Fitting a nanobody to a YmaF-like protein

How do you cover an oily patch that is surrounded by charges? This site on a YmaF-like protein from Bacillales sets phenylalanine, leucine and cysteine side chains among arginines, lysines and acids. A binder has to shield the nonpolar surface from water without stranding the polar groups nearby. Ours is a 120-residue nanobody. All structures and changes in binding here are computed, not measured.

The target, possibly one domain of a longer protein: MEIPVTGFVVNNNDSDSEHSHILYLTSWNGIPIHVHEFKGVTSFDVGHDHRYASKTEPAPSGVQHVHRYCTFTSVDNEHRHLIKGVTGPAIPLRGGGHFHCFEGCTTVSGAIPHTHEYSGKTGDALDC

The starting nanobody: QVQLQESGGGSVQAGGSLRLSCVASGSSISGYLMDWYRQAPGKQRELVAGIDLMDGTNYGDFVKGRFTISRDNAKNTVYLQMDSLKPEDTAVYYCAAFDRYSDTALPSYWGHGTQVTVSS

Backbone model:
Amino acid sequence: MEIPVTGFVVNNNDSDSEHSHILYLTSWNGIPIHVHEFKGVTSFDVGHDHRYASKTEPAPSGVQHVHRYCTFTSVDNEHRHLIKGVTGPAIPLRGGGHFHCFEGCTTVSGAIPHTHEYSGKTGDALDC
Amino acid sequence: QVQLQESGGGSVQAGGSLRLSCVASGSSISGYLMDWYRQAPGKQRELVAGIDLMDGTNYGDFVKGRFTISRDNAKNTVYLQMDSLKPEDTAVYYCAAFDRYSDTALPSYWGHGTQVTVSS
Repeated sequence: MEIPVTGFVVNNNDSDSEHSHILYLTSWNGIPIHVHEFKGVTSFDVGHDHRYASKTEPAPSGVQHVHRYCTFTSVDNEHRHLIKGVTGPAIPLRGGGHFHCFEGCTTVSGAIPHTHEYSGKTGDALDC
Repeated sequence: QVQLQESGGGSVQAGGSLRLSCVASGSSISGYLMDWYRQAPGKQRELVAGIDLMDGTNYGDFVKGRFTISRDNAKNTVYLQMDSLKPEDTAVYYCAAFDRYSDTALPSYWGHGTQVTVSS
């Protein structure tokens, strides 16, 4: 008996059309899901940086996967930026668990339009 | 499309508290990043607070721990708890929603606003 497998392609820069080169594998047989701590400090540009702290969106446990993320930075210099994208693949931790690397550029914001770069590693998986 | 309606505004003495509500219809708020903005007479609209899909929050510098944004997806409602209110908090407060697929840092949908007046 075949178990249905569903997936989707996500474009990091397209709100309604999925152009992503990343395929998420999911299963409707009740596979557990998890999230990761997602935090850091952006690059220092235009005389400031921003902090961000949230969690990734959920992904299935026990299979190859990535996580989407979408959050705002802290408000600094009277503005904030949106951080959205997709992590890299799961990277095992010694002793079990895993994390993901992430990187990208924020949306344009500020009185003088600009962006910041960001990069980092997530925390370990947090079961939902 | 999502429609947003604020409530809970009113008049209060300095040092008091108010809780604003923003009820959404047309779509679930679970798919949106949600914001509160405010606009005082003669001033530009400014960000008060935001909450993402995973309940990560951010606040304007002037908030200084006095306000708390939260959401209840089951009730399709976003809240702003405002404590230690000051006269300078007097403004119209707006609920707003970001479509996470948008390419801008500007909200896609806006409520009609609710007046908050803080007397000294």

Numbering runs sequentially along each chain, with no antibody scheme. Mutations are always in the nanobody, and each mutant is compared with the parent sequence, the best design up to that point.

D35Q changes a CDR1 aspartate that forms a salt bridge with the target's R80. Is it positive, negative or null for affinity?

Prediction: strongly negative. Glutamine still hydrogen-bonds to R80 and also touches the target's F72, while the nanobody's Y37 picks up a hydrogen bond to R80. Neutral partners apparently cannot replace a negative charge beside this arginine.

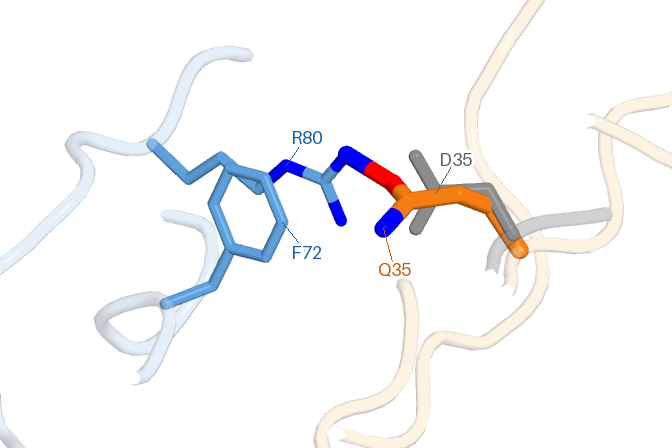
D35Q beside the target's F72 and R80, with the old side chain gray, the new one orange and target residues blue. Here and below, any dashes link polar atoms that lie close in one sampled model; the text goes by what most predictions agree on, which may be fewer bonds.

In CDR2, M54 lies against the target's K55 and E57. Could M54D cost the binder some of its grip?

Prediction: yes, the grip loosens. Aspartate touches K55 without forming a salt bridge and loses E57, whose charge may repel it. The nanobody's D52 also loses its hydrogen bond to the target's S54.

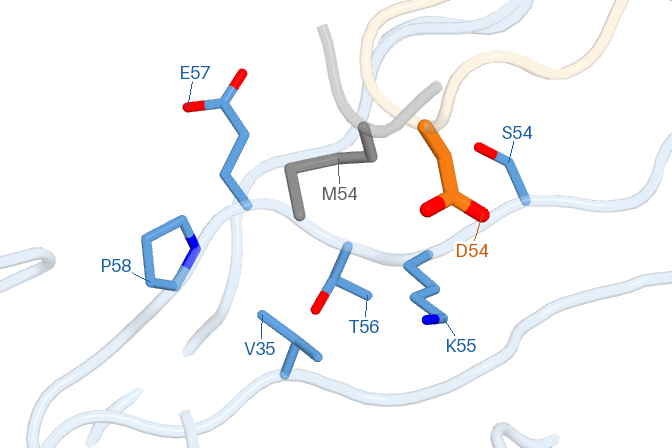
M54D with the target's S54, K55, E57 and P58.

L33, in CDR1, rests on the target's C70, T71 and F72, while Y101, in CDR3, only grazes the target's R68 and K84. Does pairing L33F with Y101F compromise binding?

Prediction: yes, binding suffers. The nanobody shifts, F33 additionally reaches the target's L82, and F101 meets the target's N12. The nanobody's S102 loses its backbone hydrogen bond to K84. This mutant alone cannot tell us which mutation is responsible.

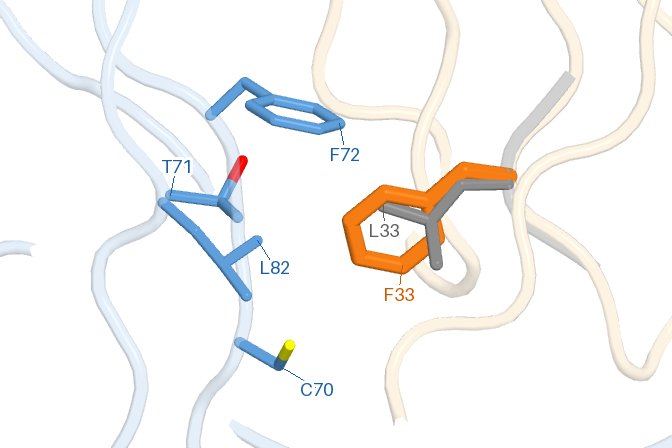
L33F near the target's C70, T71, F72 and L82, with the old binder overlaid on the new pose.

Now L33F comes with G50E, at a CDR2 glycine just within reach of the target's R80. Does this pair weaken or strengthen the association?

Prediction: it weakens it greatly. The model finds no reliable binding arrangement, so there are no contacts to read. Two enlarged side chains may crowd the interface, even though glutamate suits arginine in charge.

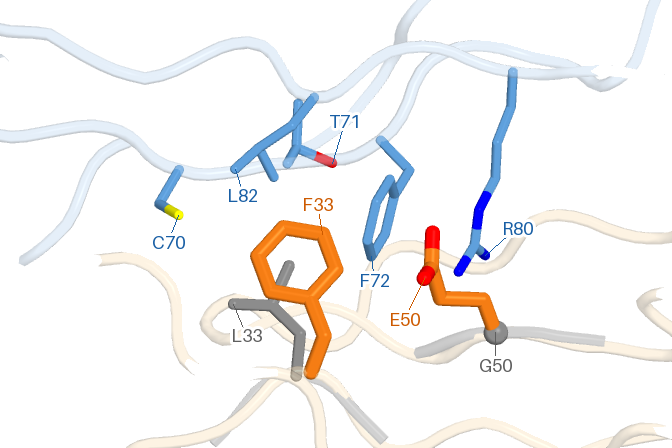
L33F and G50E laid onto the parent's pose, near the target's C70, T71, F72, R80 and L82.

Should we expect L33F on its own, replacing the leucine over the target's C70, T71 and F72, to leave binding intact or change it?

Prediction: it changes it, much for the worse. Phenylalanine touches the same residues, so the contacts don't explain the drop, though a rigid ring may fit poorly here. All the L33F mutants lose ground, and the milder loss with Y101F hints that this second mutation partly compensates.

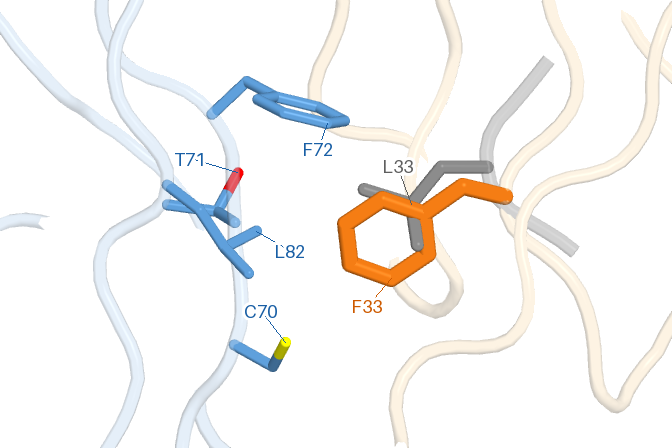
L33F with the target's C70, T71, F72 and L82.

D52, in CDR2, hydrogen-bonds to the target's S54 and T71. How does D52N rate for affinity: positive, negative or null?

Prediction: strongly negative. No trustworthy pose emerges. Asparagine is nearly the same size but trades a charged acceptor oxygen for a donor group, which suggests that the two target hydroxyls favor a full carboxylate.

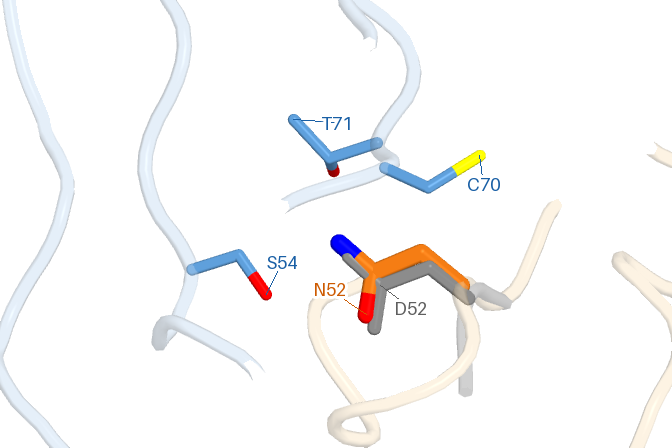
D52N laid onto the parent's pose, beside the target's S54, C70 and T71.

D103, in CDR3, has only marginal contact with the target's K84 and T107. Could the charge reversal D103K loosen the binder's grip?

Prediction: no, the grip stays about as before. Lysine makes no lasting contact with the target. In this parent sequence, the position probably faces enough water to tolerate either charge.

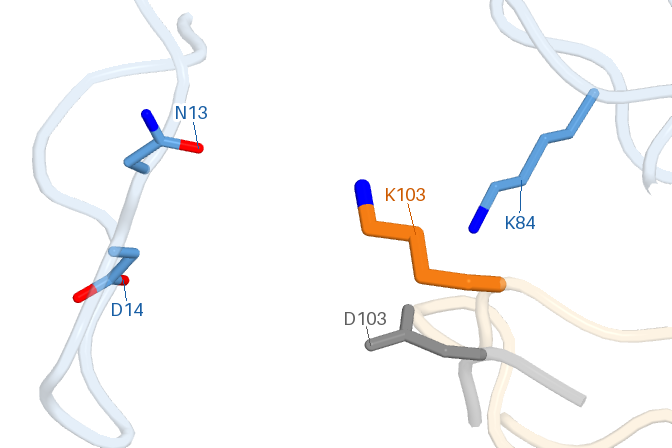
D103K with the target's N13, D14 and K84.

N58, in CDR2, hydrogen-bonds to the target's R80. Does N58D compromise binding relative to the parent sequence?

Prediction: yes, it does. Instead of forming a salt bridge, aspartate leaves R80, touching the target's S74 and bonding to the backbone of its V75. Losing the arginine contact is the likely cost. A nearby opposite charge does not guarantee an ion pair.

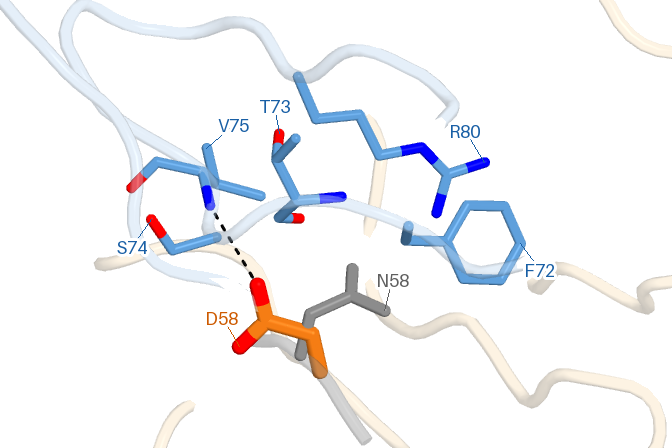
N58D among the target's F72, S74, V75 and R80.

L33V shortens the leucine that spans the target's C70, T71 and F72. Does it weaken or strengthen the association?

Prediction: it weakens it. Valine keeps only F72, apparently too short to reach the others. With both a larger and a smaller replacement faring worse, leucine seems to have the size and shape for this spot.

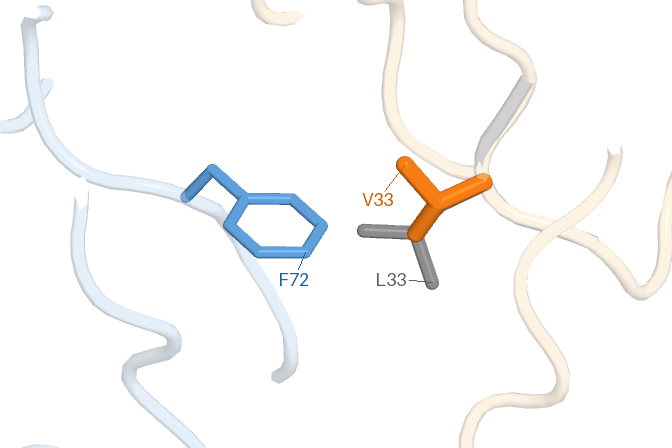
L33V and the target's F72, with the old binder overlaid on the new pose.

F98, in CDR3, leans against the target's F72. Should we expect F98I to preserve binding or change it?

Prediction: it changes it for the better. Isoleucine keeps the F72 contact, and the nanobody's N58 joins it there. Its Y101 and A105 gain backbone hydrogen bonds with the target's K84 and R80, respectively. A smaller side chain may let the loop settle closer. F98I enters the parent sequence.

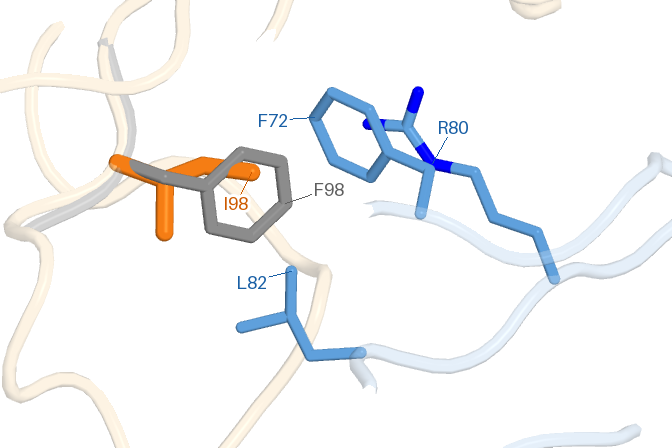
F98I near the target's F72, R80 and L82, with the old binder overlaid on the new pose.

Y101 now holds the target's K84 through a backbone hydrogen bond. Would you rate Y101D positive, negative or null for affinity?

Prediction: positive. Aspartate forms a salt bridge with the target's R68. That seems to outweigh the loss of the K84 bond and of the contacts between the nanobody's A105 and the target's R80. The acid may also ease repulsion around the nanobody's R100, which sits close to both R68 and K84. Y101D is carried forward.

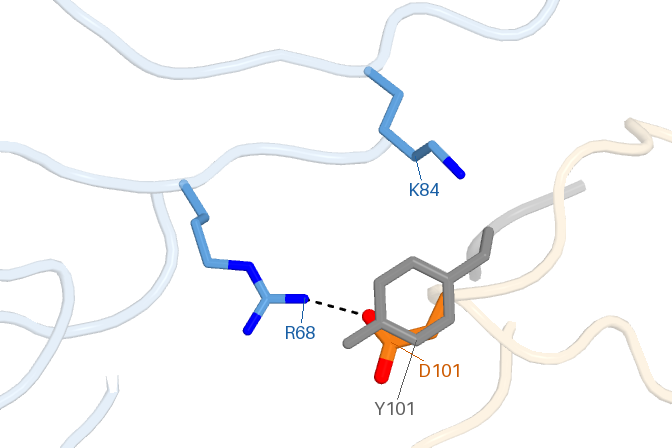
Y101D with the target's R68 and K84.

Two CDR2 glycines skim the target, G50 by its R80 and G56 by its A53 and S54. Could G50T with G56R cost the binder some grip?

Prediction: yes, the grip slackens. T50 touches the target's F72, and R56 lies along A53 and S54, bonding to the A53 backbone. But the pose shifts, and the nanobody's L47 and N58 both lose R80. That may be the cost, though neither mutation can be singled out.

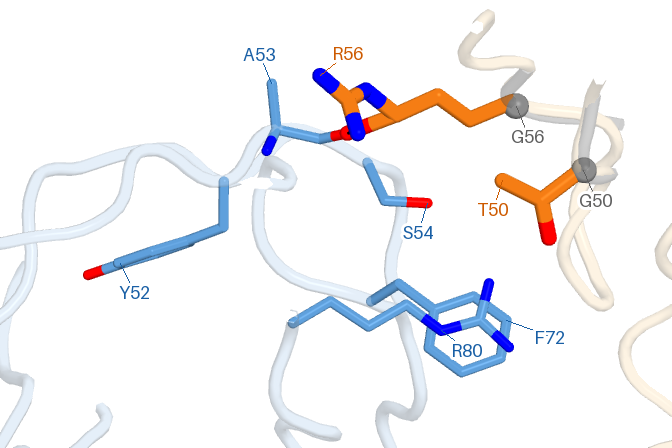
G50T and G56R near the target's A53, S54, F72 and R80, with the old binder overlaid on the new pose.

In CDR3, S102 makes a backbone hydrogen bond with the target's K84, and A105 touches the target's L82 and T107. Does S102V together with A105P compromise binding?

Prediction: no, it's an improvement. Valine keeps the backbone bond, proline adds the target's F72 to alanine's contacts, and the nanobody's D103 now forms a salt bridge with K84. Both replacements restrict backbone motion and may steady the loop, but the credit cannot be divided. Both join the parent sequence.

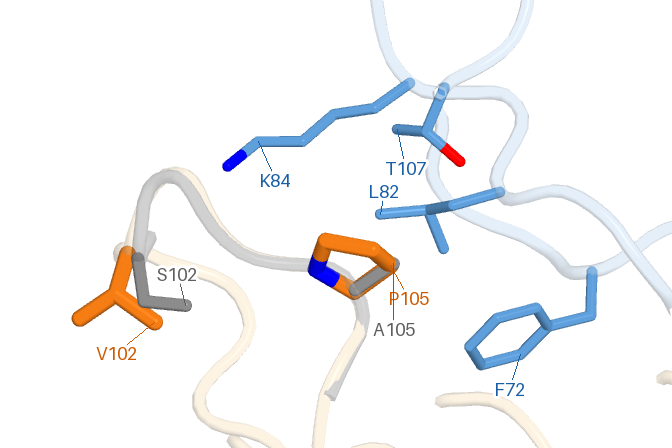
S102V and A105P with the target's F72, L82, K84 and T107.

G56M, alone, changes the glycine that brushes the target's A53 and S54. Does it weaken or strengthen the association?

Prediction: it weakens it. Methionine settles against S54, but the nanobody's P105 loses the target's F72 and L82. As with the mutant carrying arginine here, added bulk may gain a local contact while unsettling the fit elsewhere.

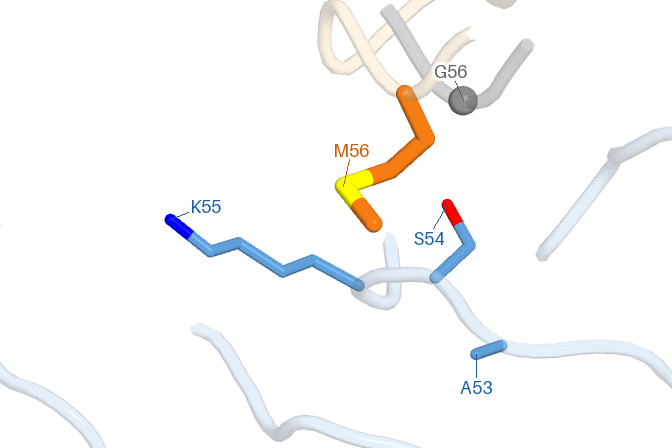
G56M beside the target's A53, S54 and K55.

Y59, in CDR2, sits at the fringe of the target's V75, and I98 rests on the target's F72. Should we expect Y59V with I98L to leave binding intact?

Prediction: no, it changes for the worse. Each new residue keeps its predecessor's contact, yet the nanobody's P105 again loses F72 and L82. Isoleucine's branching may help position CDR3, although Y59V could equally be responsible.

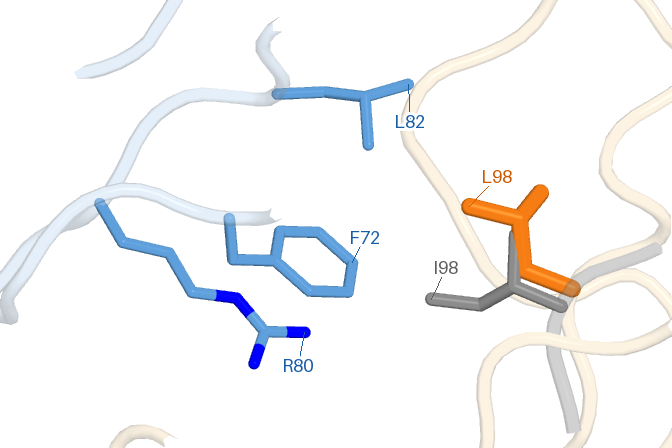
I98L with the target's F72, R80 and L82.

P105 covers the target's F72, L82 and T107. Is P105L positive, negative or null for affinity?

Prediction: negative. Leucine keeps F72 and L82 and reaches the target's R80 and H81, but gives up T107. The nanobody's V102 also loses its backbone bond to the target's K84. Proline's hold on the loop's shape probably matters more than extra reach.

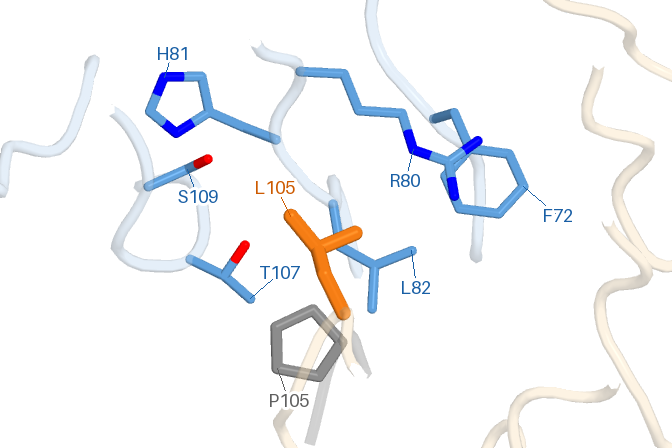
P105L among the target's F72, R80, H81, L82 and T107.

The best design overall carries F98I, Y101D, S102V and A105P, all in CDR3. It has a confidently modelled interface and is predicted to bind far better than the starting nanobody.

Its sequence: QVQLQESGGGSVQAGGSLRLSCVASGSSISGYLMDWYRQAPGKQRELVAGIDLMDGTNYGDFVKGRFTISRDNAKNTVYLQMDSLKPEDTAVYYCAAIDRDVDTPLPSYWGHGTQVTVSS

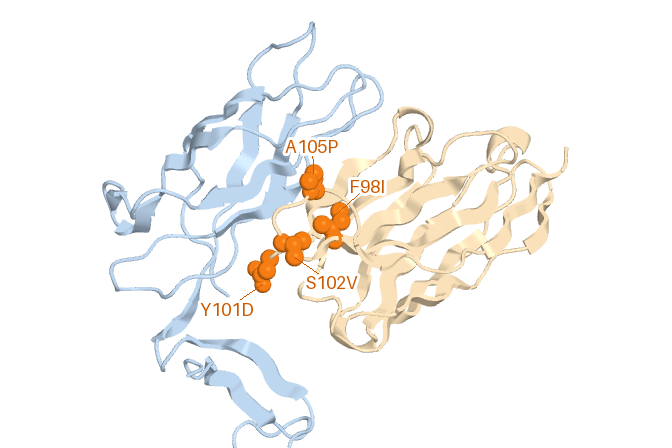
The final complex, with the target pale blue, the nanobody pale orange and the mutated side chains as orange spheres.

So what does this target want? Over its nonpolar patch of C70, F72 and L82, the predictions favor closely fitted aliphatic side chains: the nanobody's L33, I98 and P105. Around the patch they favor well-placed acids, with D35 facing the target's R80, D52 its S54 and T71, and D101 its R68. The nanobody's D103 pairs with the target's K84 in the final design, though it was dispensable earlier. Completing the interface, the nanobody's L47 and N58 meet the target's R80, M54 lies against its K55, R100 pairs with its E57, and V102 holds its K84 through a backbone bond.

The predictions argue against neutralizing the nanobody's D35 or D52, putting acids at 54 or 58, resizing L33, restoring the ring at 98 or swapping P105 for leucine. They also favor keeping the glycines at 50 and 56, although 50 is only ever changed alongside another position. A new contact is worth little here if it displaces an established one.